# Designing a minibinder for a Burkholderiales galactosyltransferase-related protein

The target is a galactosyltransferase-related protein from Burkholderiales.

Target sequence: MSGRTNLGFRAARARNLGTLAARGDYIIFLDGDCVPQRDFVRRHRRLAQPGHVVCGSRILLSEAGTGRVLGEHIDLQRLGLGRVLRWRLAGHLNKLLQLLVGWPDLGRTTRRFSWRRIKSCNMAAWRSDLELVNGFDESFLGWGHEDSDLVVRLFNAGVMRKDGAFATEVFHLWHRENQRDQESSNRQLVLRRAAERTTLAVRGLREEAAGG

Starting binder: MKISDEELDKVVEEAIKEARKRGFSAPALRIDFEDEEGEKFKVVIALPNGKYKNKIAKYNLKTKELEEEEIEN

Predicted structure:
Amino acid sequence: MSGRTNLGFRAARARNLGTLAARGDYIIFLDGDCVPQRDFVRRHRRLAQPGHVVCGSRILLSEAGTGRVLGEHIDLQRLGLGRVLRWRLAGHLNKLLQLLVGWPDLGRTTRRFSWRRIKSCNMAAWRSDLELVNGFDESFLGWGHEDSDLVVRLFNAGVMRKDGAFATEVFHLWHRENQRDQESSNRQLVLRRAAERTTLAVRGLREEAAGG
Amino acid sequence: MKISDEELDKVVEEAIKEARKRGFSAPALRIDFEDEEGEKFKVVIALPNGKYKNKIAKYNLKTKELEEEEIEN
């Protein structure tokens, strides 16, 4: 192995490793700093549809809220309505409605590429579709947009985006933000790939030769 | 292994807690499962602070233990 360094962003690598070792046909991705709701896997499976990638939803916890969850061992899967409302008012949750209201598998397909609500910390895709585009691109430096890059390349390959909001919410625990020095460069790379209709990751499930 | 939806949600929660408690250095955690209808799924949890770039932790549904294995890239 030529060695992939730890200088770049490692989330794409982690997700590709999970994909390479996979034996299932459908893969649900979750970041380790997220706490899923009850029925998280079932909620994703209900949205599973050939030719689609599900872009899930997240609810951000404040630093104080995260501290309480960890220190008081609060079960985020069993928050009562009263606590949900109090935590929203206290600013511990950045969203309320997605915890209270569900929406069935209707009207969720986006037929145009959209930057909105793409969160790699909560995403599901078919193994065959990931293989078609060579998975996440491990060449992205720093934080930001590796998820948008995947979705752009999937879209270019004919895989539609399906919105997971009001079904697949997870709680994202607070952590100190990563450096974002490369975010603008990463965004421009994604825009270029959208314009050029790129499908394959340069460094992904398989290492590809640069260019054609 | 076949598993009901209710059991699966508990398993995912427990696997994440076990990985955090043990401080595993593998960058990814994987749970492979099959529903009662025979459809195969997996959950892949990213642990990007892991030191060993070619390892994955697999949560064994029968033993409820994390098992590390090397991945050929």

Every structure and every change in binding described here is a computed prediction, not a measurement.

## Round 1: Arg30Asn + Glu39Arg

What happens when the binder's first strand loses an arginine and its second gains one?

Prediction: The pair scores above the starting design and is carried forward. Arg30 hydrogen-bonded to the backbone of target Ala21; the shorter Asn30 bonds to Gly18 instead, on the same helix. Position 39, previously without a steady contact, now brings positive charge near target Arg45. That looks unfavorable, but the swaps' effects cannot be separated.

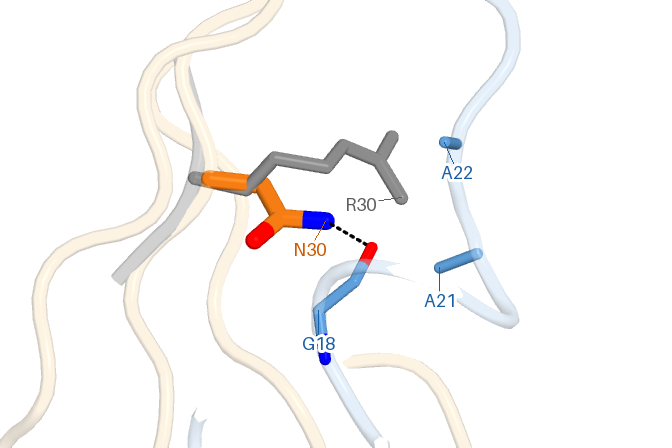
Arg30Asn near target Gly18, Ala21 and Ala22, with the old side chain gray, the new one orange and target residues blue. These views use one predicted model apiece and draw its polar contacts as dashes; a bond that most other predictions lack is treated as absent in the text.

## Round 2: Val44Met

How does a longer side chain fare at position 44, in the binder's second strand?

Prediction: It underperforms the best design so far in silico. Both residues make backbone hydrogen bonds to target Ile28 and Leu30, but methionine trades contact with Ile27 for Arg15, and binder Asn30 stops packing on Gly18. A compact, branched residue may fit better between the target's helix and strand.

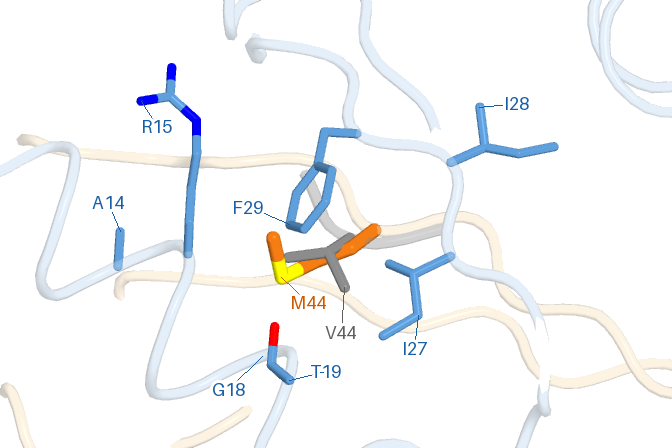
Val44Met among target Arg15, Gly18, Ile27 and Phe29.

## Round 3: Lys42Ala + Val44Ile

What about shortening one residue of this strand and slightly enlarging another?

Prediction: Binding is predicted to strengthen greatly, and both swaps stay. Ala42 gives up lysine's contacts with target Ala21, Ala22 and Ile27 but keeps the backbone bonds to Tyr26 and Ile28. Binder Asp32 now reaches target Ala22 and Arg23, perhaps using the vacated space. Ile44 adds target Thr19 to valine's contacts. This round alone cannot divide the credit.

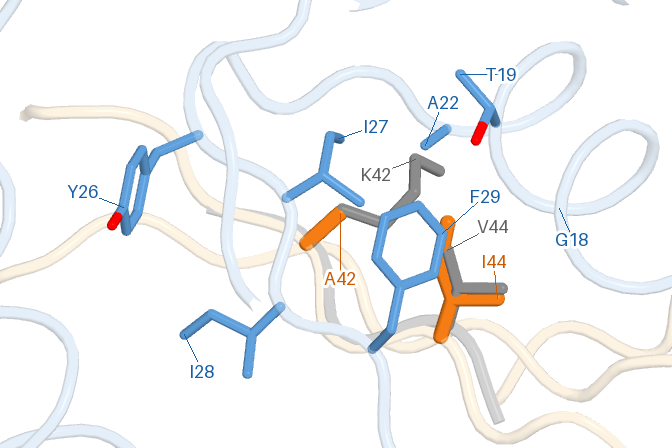
Lys42Ala and Val44Ile beside target Thr19, Ala22, Ile27 and Phe29.

## Round 4: Glu13Asp

Does shortening an acidic side chain on the binder's helix matter?

Prediction: The design scores level with the best so far, so Glu13 remains. Glutamate lay near the like-charged target Asp75, whereas aspartate only grazes Gln77. Binder Asp9 gains a salt bridge to target Arg42 as Asp5 loses one, suggesting an even exchange.

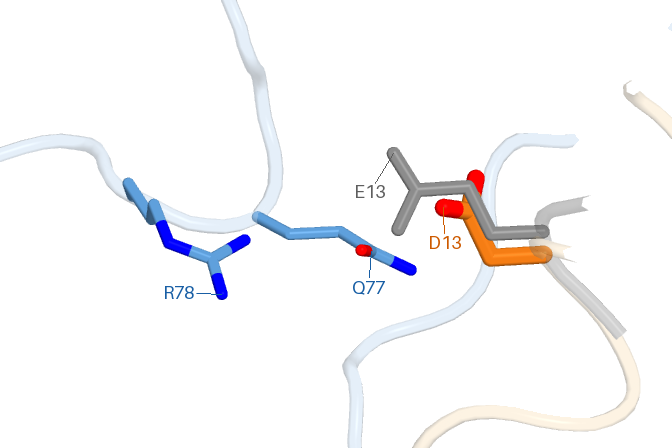
Glu13Asp near target Gln77 and Arg78.

## Round 5: Phe41Pro + Ala42Asp

What follows from placing proline and aspartate side by side in the second strand?

Prediction: This variant falls far below the best design so far. Phe41's packing against target Tyr26 and Arg45 vanishes. Asp42 contacts target Arg23 but lacks alanine's backbone bonds to Tyr26 and Ile28. Proline has no backbone NH and suits strands poorly, so it may disrupt the pairing, though aspartate could also contribute.

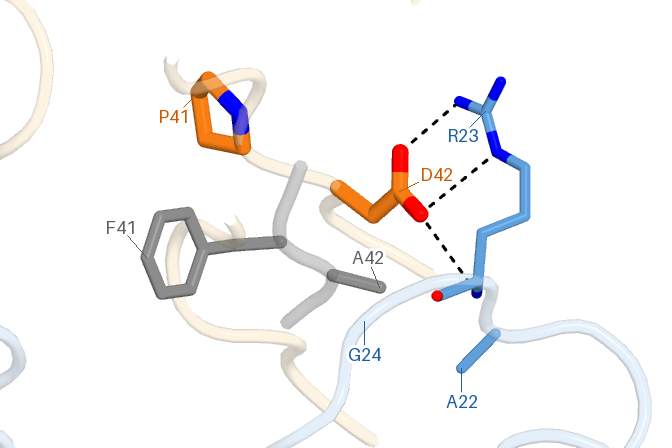
Phe41Pro + Ala42Asp near target Ala22, Arg23 and Gly24, with the old binder laid onto the new pose.

## Round 6: Ile16Val + Ile45Phe

How does the binder respond to a smaller helix residue and an aromatic strand residue?

Prediction: Computed binding is essentially unchanged, and neither swap is kept. Val16 rests against target Pro36 and Phe45 against Leu30, where the isoleucines made only glancing contact. Binder Ile44, however, loses target Thr19. More hydrophobic contact need not bring a net gain.

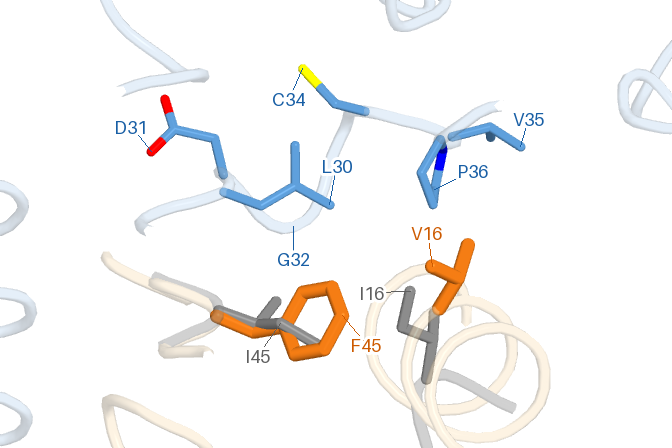
Ile16Val and Ile45Phe near target Leu30, Gly32 and Pro36.

## Round 7: Ile44Thr + Gly50Leu

What if strand position 44 turns polar and a loop glycine becomes leucine?

Prediction: The pair performs on a par with the best design so far and is set aside. Thr44 loses target Thr19 and Ile27 but retains Gly18, Phe29 and the backbone bonds. Leu50, like glycine, merely brushes target Arg10. Threonine branches as valine and isoleucine do, so shape may matter more here than hydrophobicity.

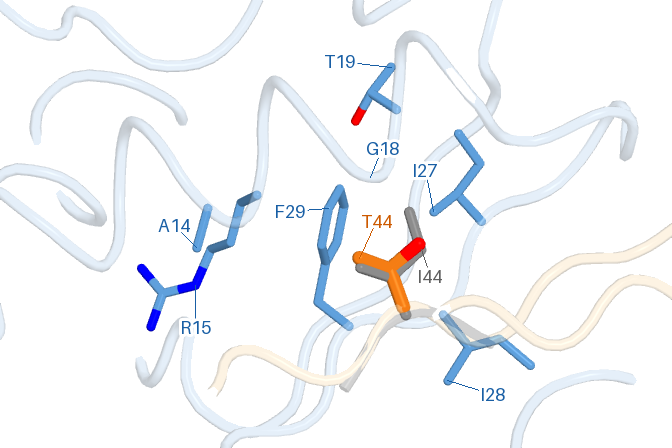
Ile44Thr among target Gly18, Thr19, Ile27 and Phe29.

## Round 8: Asn30Met + Phe41Leu

How do aliphatic replacements fare in the first and second strands?

Prediction: They score about the same and are not adopted. Met30 exchanges asparagine's hydrogen bond to target Gly18 for packing on Ala21 and Ala22. Leu41 covers target Tyr26 and Arg45 as phenylalanine did, suggesting that an aromatic ring is optional.

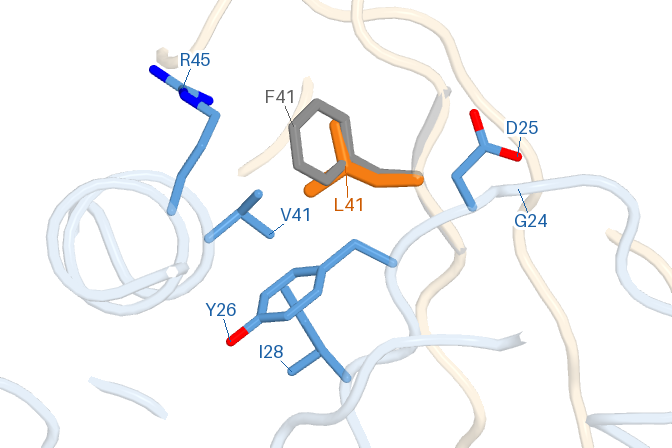
Phe41Leu beside target Tyr26, Val41 and Arg45.

## Round 9: Glu13Lys + Arg20Lys

What do lysines do at these positions on the binder's helix?

Prediction: Modelled binding holds steady, so the best design so far stands. Lys13 turns a like-charge encounter with target Asp75 into a salt bridge, while Lys20 loses arginine's hydrogen bond to the backbone of target Gly32. The effects may cancel, or both may be small.

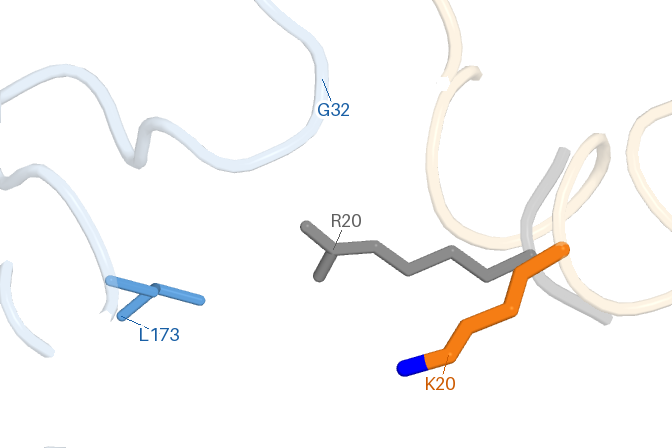
Arg20Lys near target Gly32 and Leu173.

## Round 10: Ala42Met

What happens with a long, uncharged side chain at strand position 42?

Prediction: The swap is predicted to weaken binding and is dropped. Met42 keeps the backbone bonds and packs against target Ala22 and Ile27, much as lysine did. Meanwhile, binder Asp32 loses its packing on Ala22 and Arg23. A long residue here seems to crowd out its neighbor.

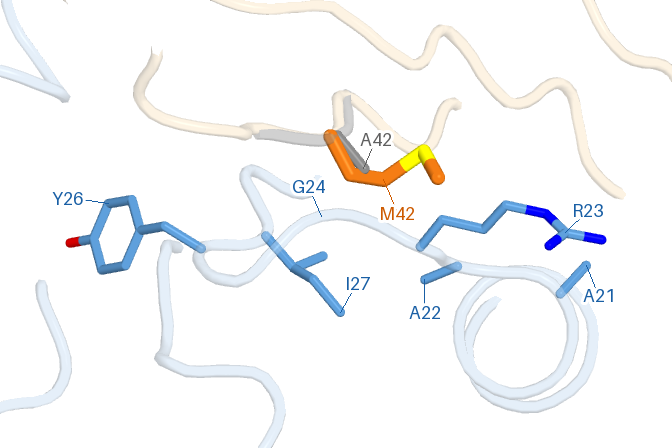
Ala42Met beside target Ala22, Arg23 and Ile27.

## Round 11: Lys40His + Lys58Met

Does replacing lysines in the second and third strands change anything?

Prediction: There is no appreciable change in silico, and the lysines stay. His40 loses packing on target Gly24 but preserves the backbone bonds to Asp25 and Tyr26. Met58 gives up a hydrogen bond to target Ala21 while removing a positive charge near Arg23, possibly a balanced trade.

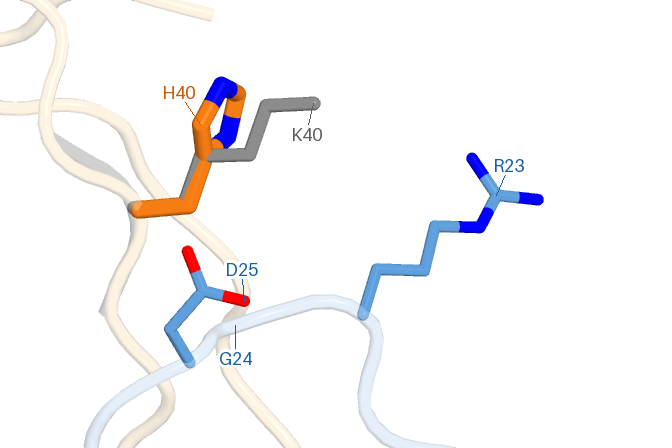
Lys40His beside target Arg23, Gly24 and Asp25.

## Round 12: Ile16Leu + Lys40Leu

What comes of leucine in both the helix and the second strand?

Prediction: The variant badly underperforms the best design so far in silico. Leu16 gains packing on target Leu30 and Pro36, but Leu40 has no lasting contact, the backbone bonds to Asp25 and Tyr26 disappear, and the binder shifts. Lost strand pairing is a plausible cause, though neither swap is tested alone.

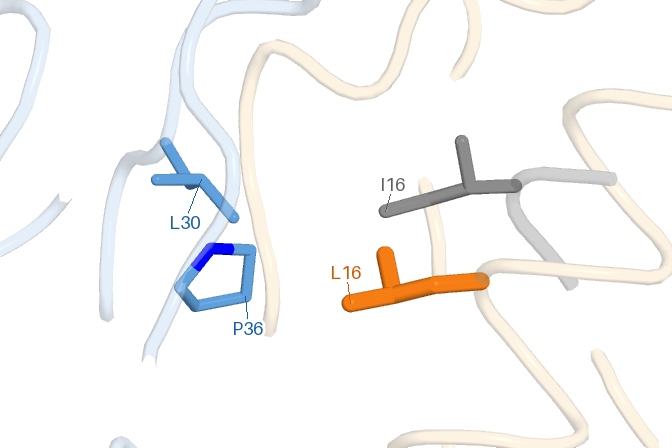
Ile16Leu near target Leu30 and Pro36.

## Round 13: Pro27Ala + Lys40Glu

What if a loop proline becomes alanine and strand position 40 reverses its charge?

Prediction: Binding is predicted to weaken sharply, and the pair is discarded. Ala27 loses proline's packing on target Ala14 and Leu17. Glu40 forms a salt bridge with target Arg23, but the backbone bonds to Asp25 and Tyr26 are gone and the binder again moves. The new charge pair apparently cannot offset these losses.

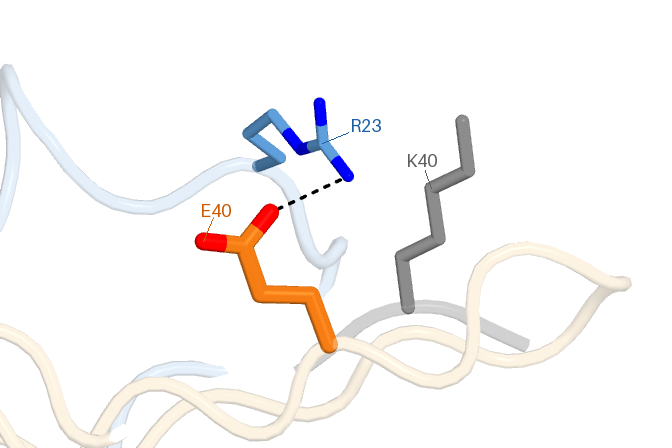
Lys40Glu near target Arg23, with the old binder laid onto the new pose.

## Round 14: Ile56Val

What does removing one carbon from this third-strand residue do?

Prediction: Val56 outperforms the best design so far in silico and is carried forward. It still packs against Leu17 and Ala21 on the target's helix but no longer touches Gly18. The contacts alone do not explain the gain.

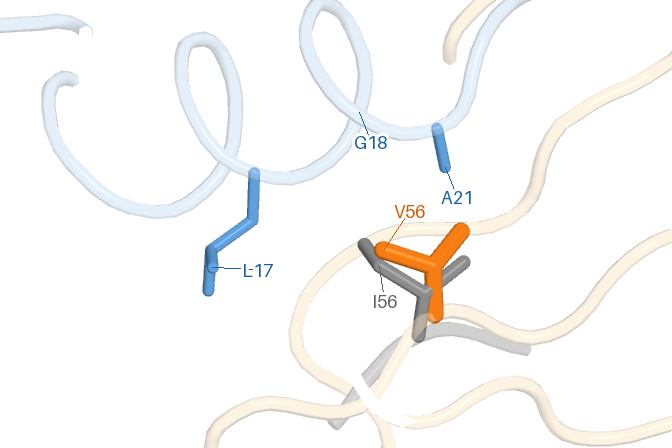
Ile56Val facing target Leu17, Gly18 and Ala21.

## Round 15: Leu8Ala + Val43Leu

How does a smaller helix residue combine with a larger one in the second strand?

Prediction: The result is roughly a tie, and neither swap is retained. Both original residues packed on target Val41; Ala8 loses that contact and Leu43 turns to Ile28. Binder Phe33 still covers Val41, which may explain the tolerance.

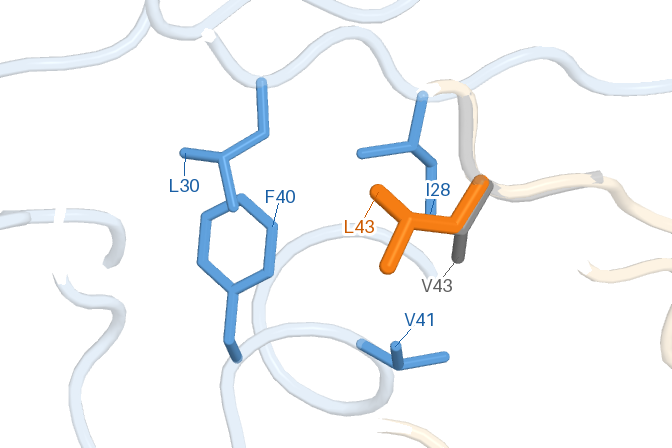
Val43Leu near target Ile28, Leu30 and Val41.

## Round 16: Ile44Val

What happens when position 44 returns to its starting residue?

Prediction: The design scores about even with the best so far, and Ile44 stays. Valine loses target Thr19 but keeps Gly18, Ile27, Phe29 and the backbone bonds. This suggests that Lys42Ala supplied most of round 3's gain.

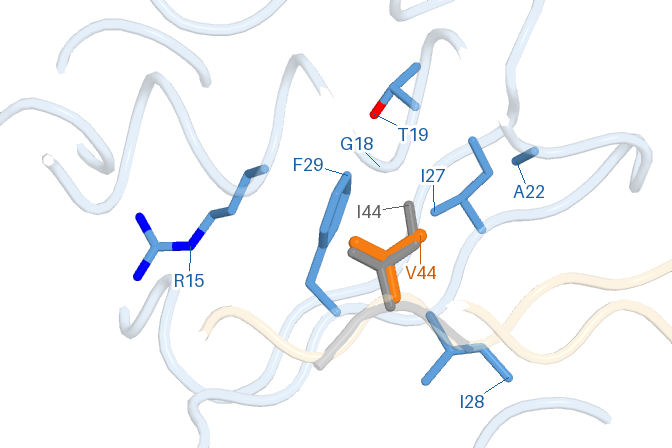
Ile44Val among target Gly18, Thr19, Ile27 and Phe29.

## The best design

The overall best comes from round 14 and carries Arg30Asn + Glu39Arg + Lys42Ala + Val44Ile + Ile56Val. It scores far above the start, with a confidently predicted interface.

Final binder: MKISDEELDKVVEEAIKEARKRGFSAPALNIDFEDEEGRKFAVIIALPNGKYKNKVAKYNLKTKELEEEEIEN

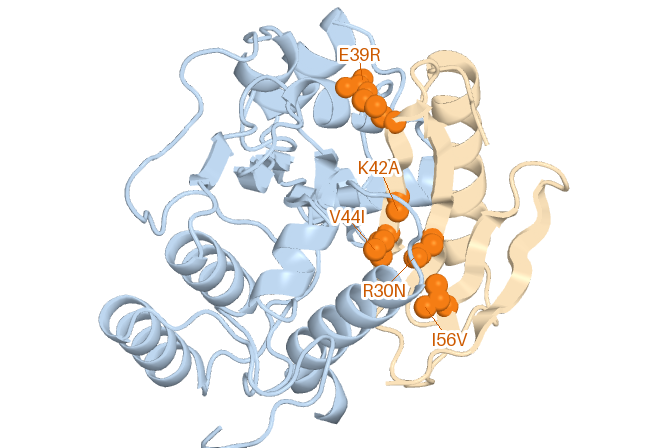
The final complex, with the target pale blue, the binder pale orange and side chains that differ from the start as orange spheres.

## What this target wants

The predictions favor a binder strand that pairs with the target's backbone from Asp25 to Gly32, through binder positions 40, 42, 44 and 46. Along it, they favor lysine or histidine at 40, a hydrophobic phenylalanine or leucine at 41, a small alanine at 42 and a compact, branched residue at 44.

Against the target's Leu17 to Ala21 stretch, valine is preferred to isoleucine at binder position 56, while position 30 accepts asparagine or methionine. Nearby, binder Asp32 seems to need room to reach target Ala22 and Arg23. The binder's helix appears more forgiving at positions 8, 13 and 20.

The predictions disfavor long side chains at 42 and methionine at 44. Above all, they warn against disturbing strand pairing: every large predicted loss involves broken backbone bonds at 40 or 42, even when a new salt bridge or hydrophobic contact forms.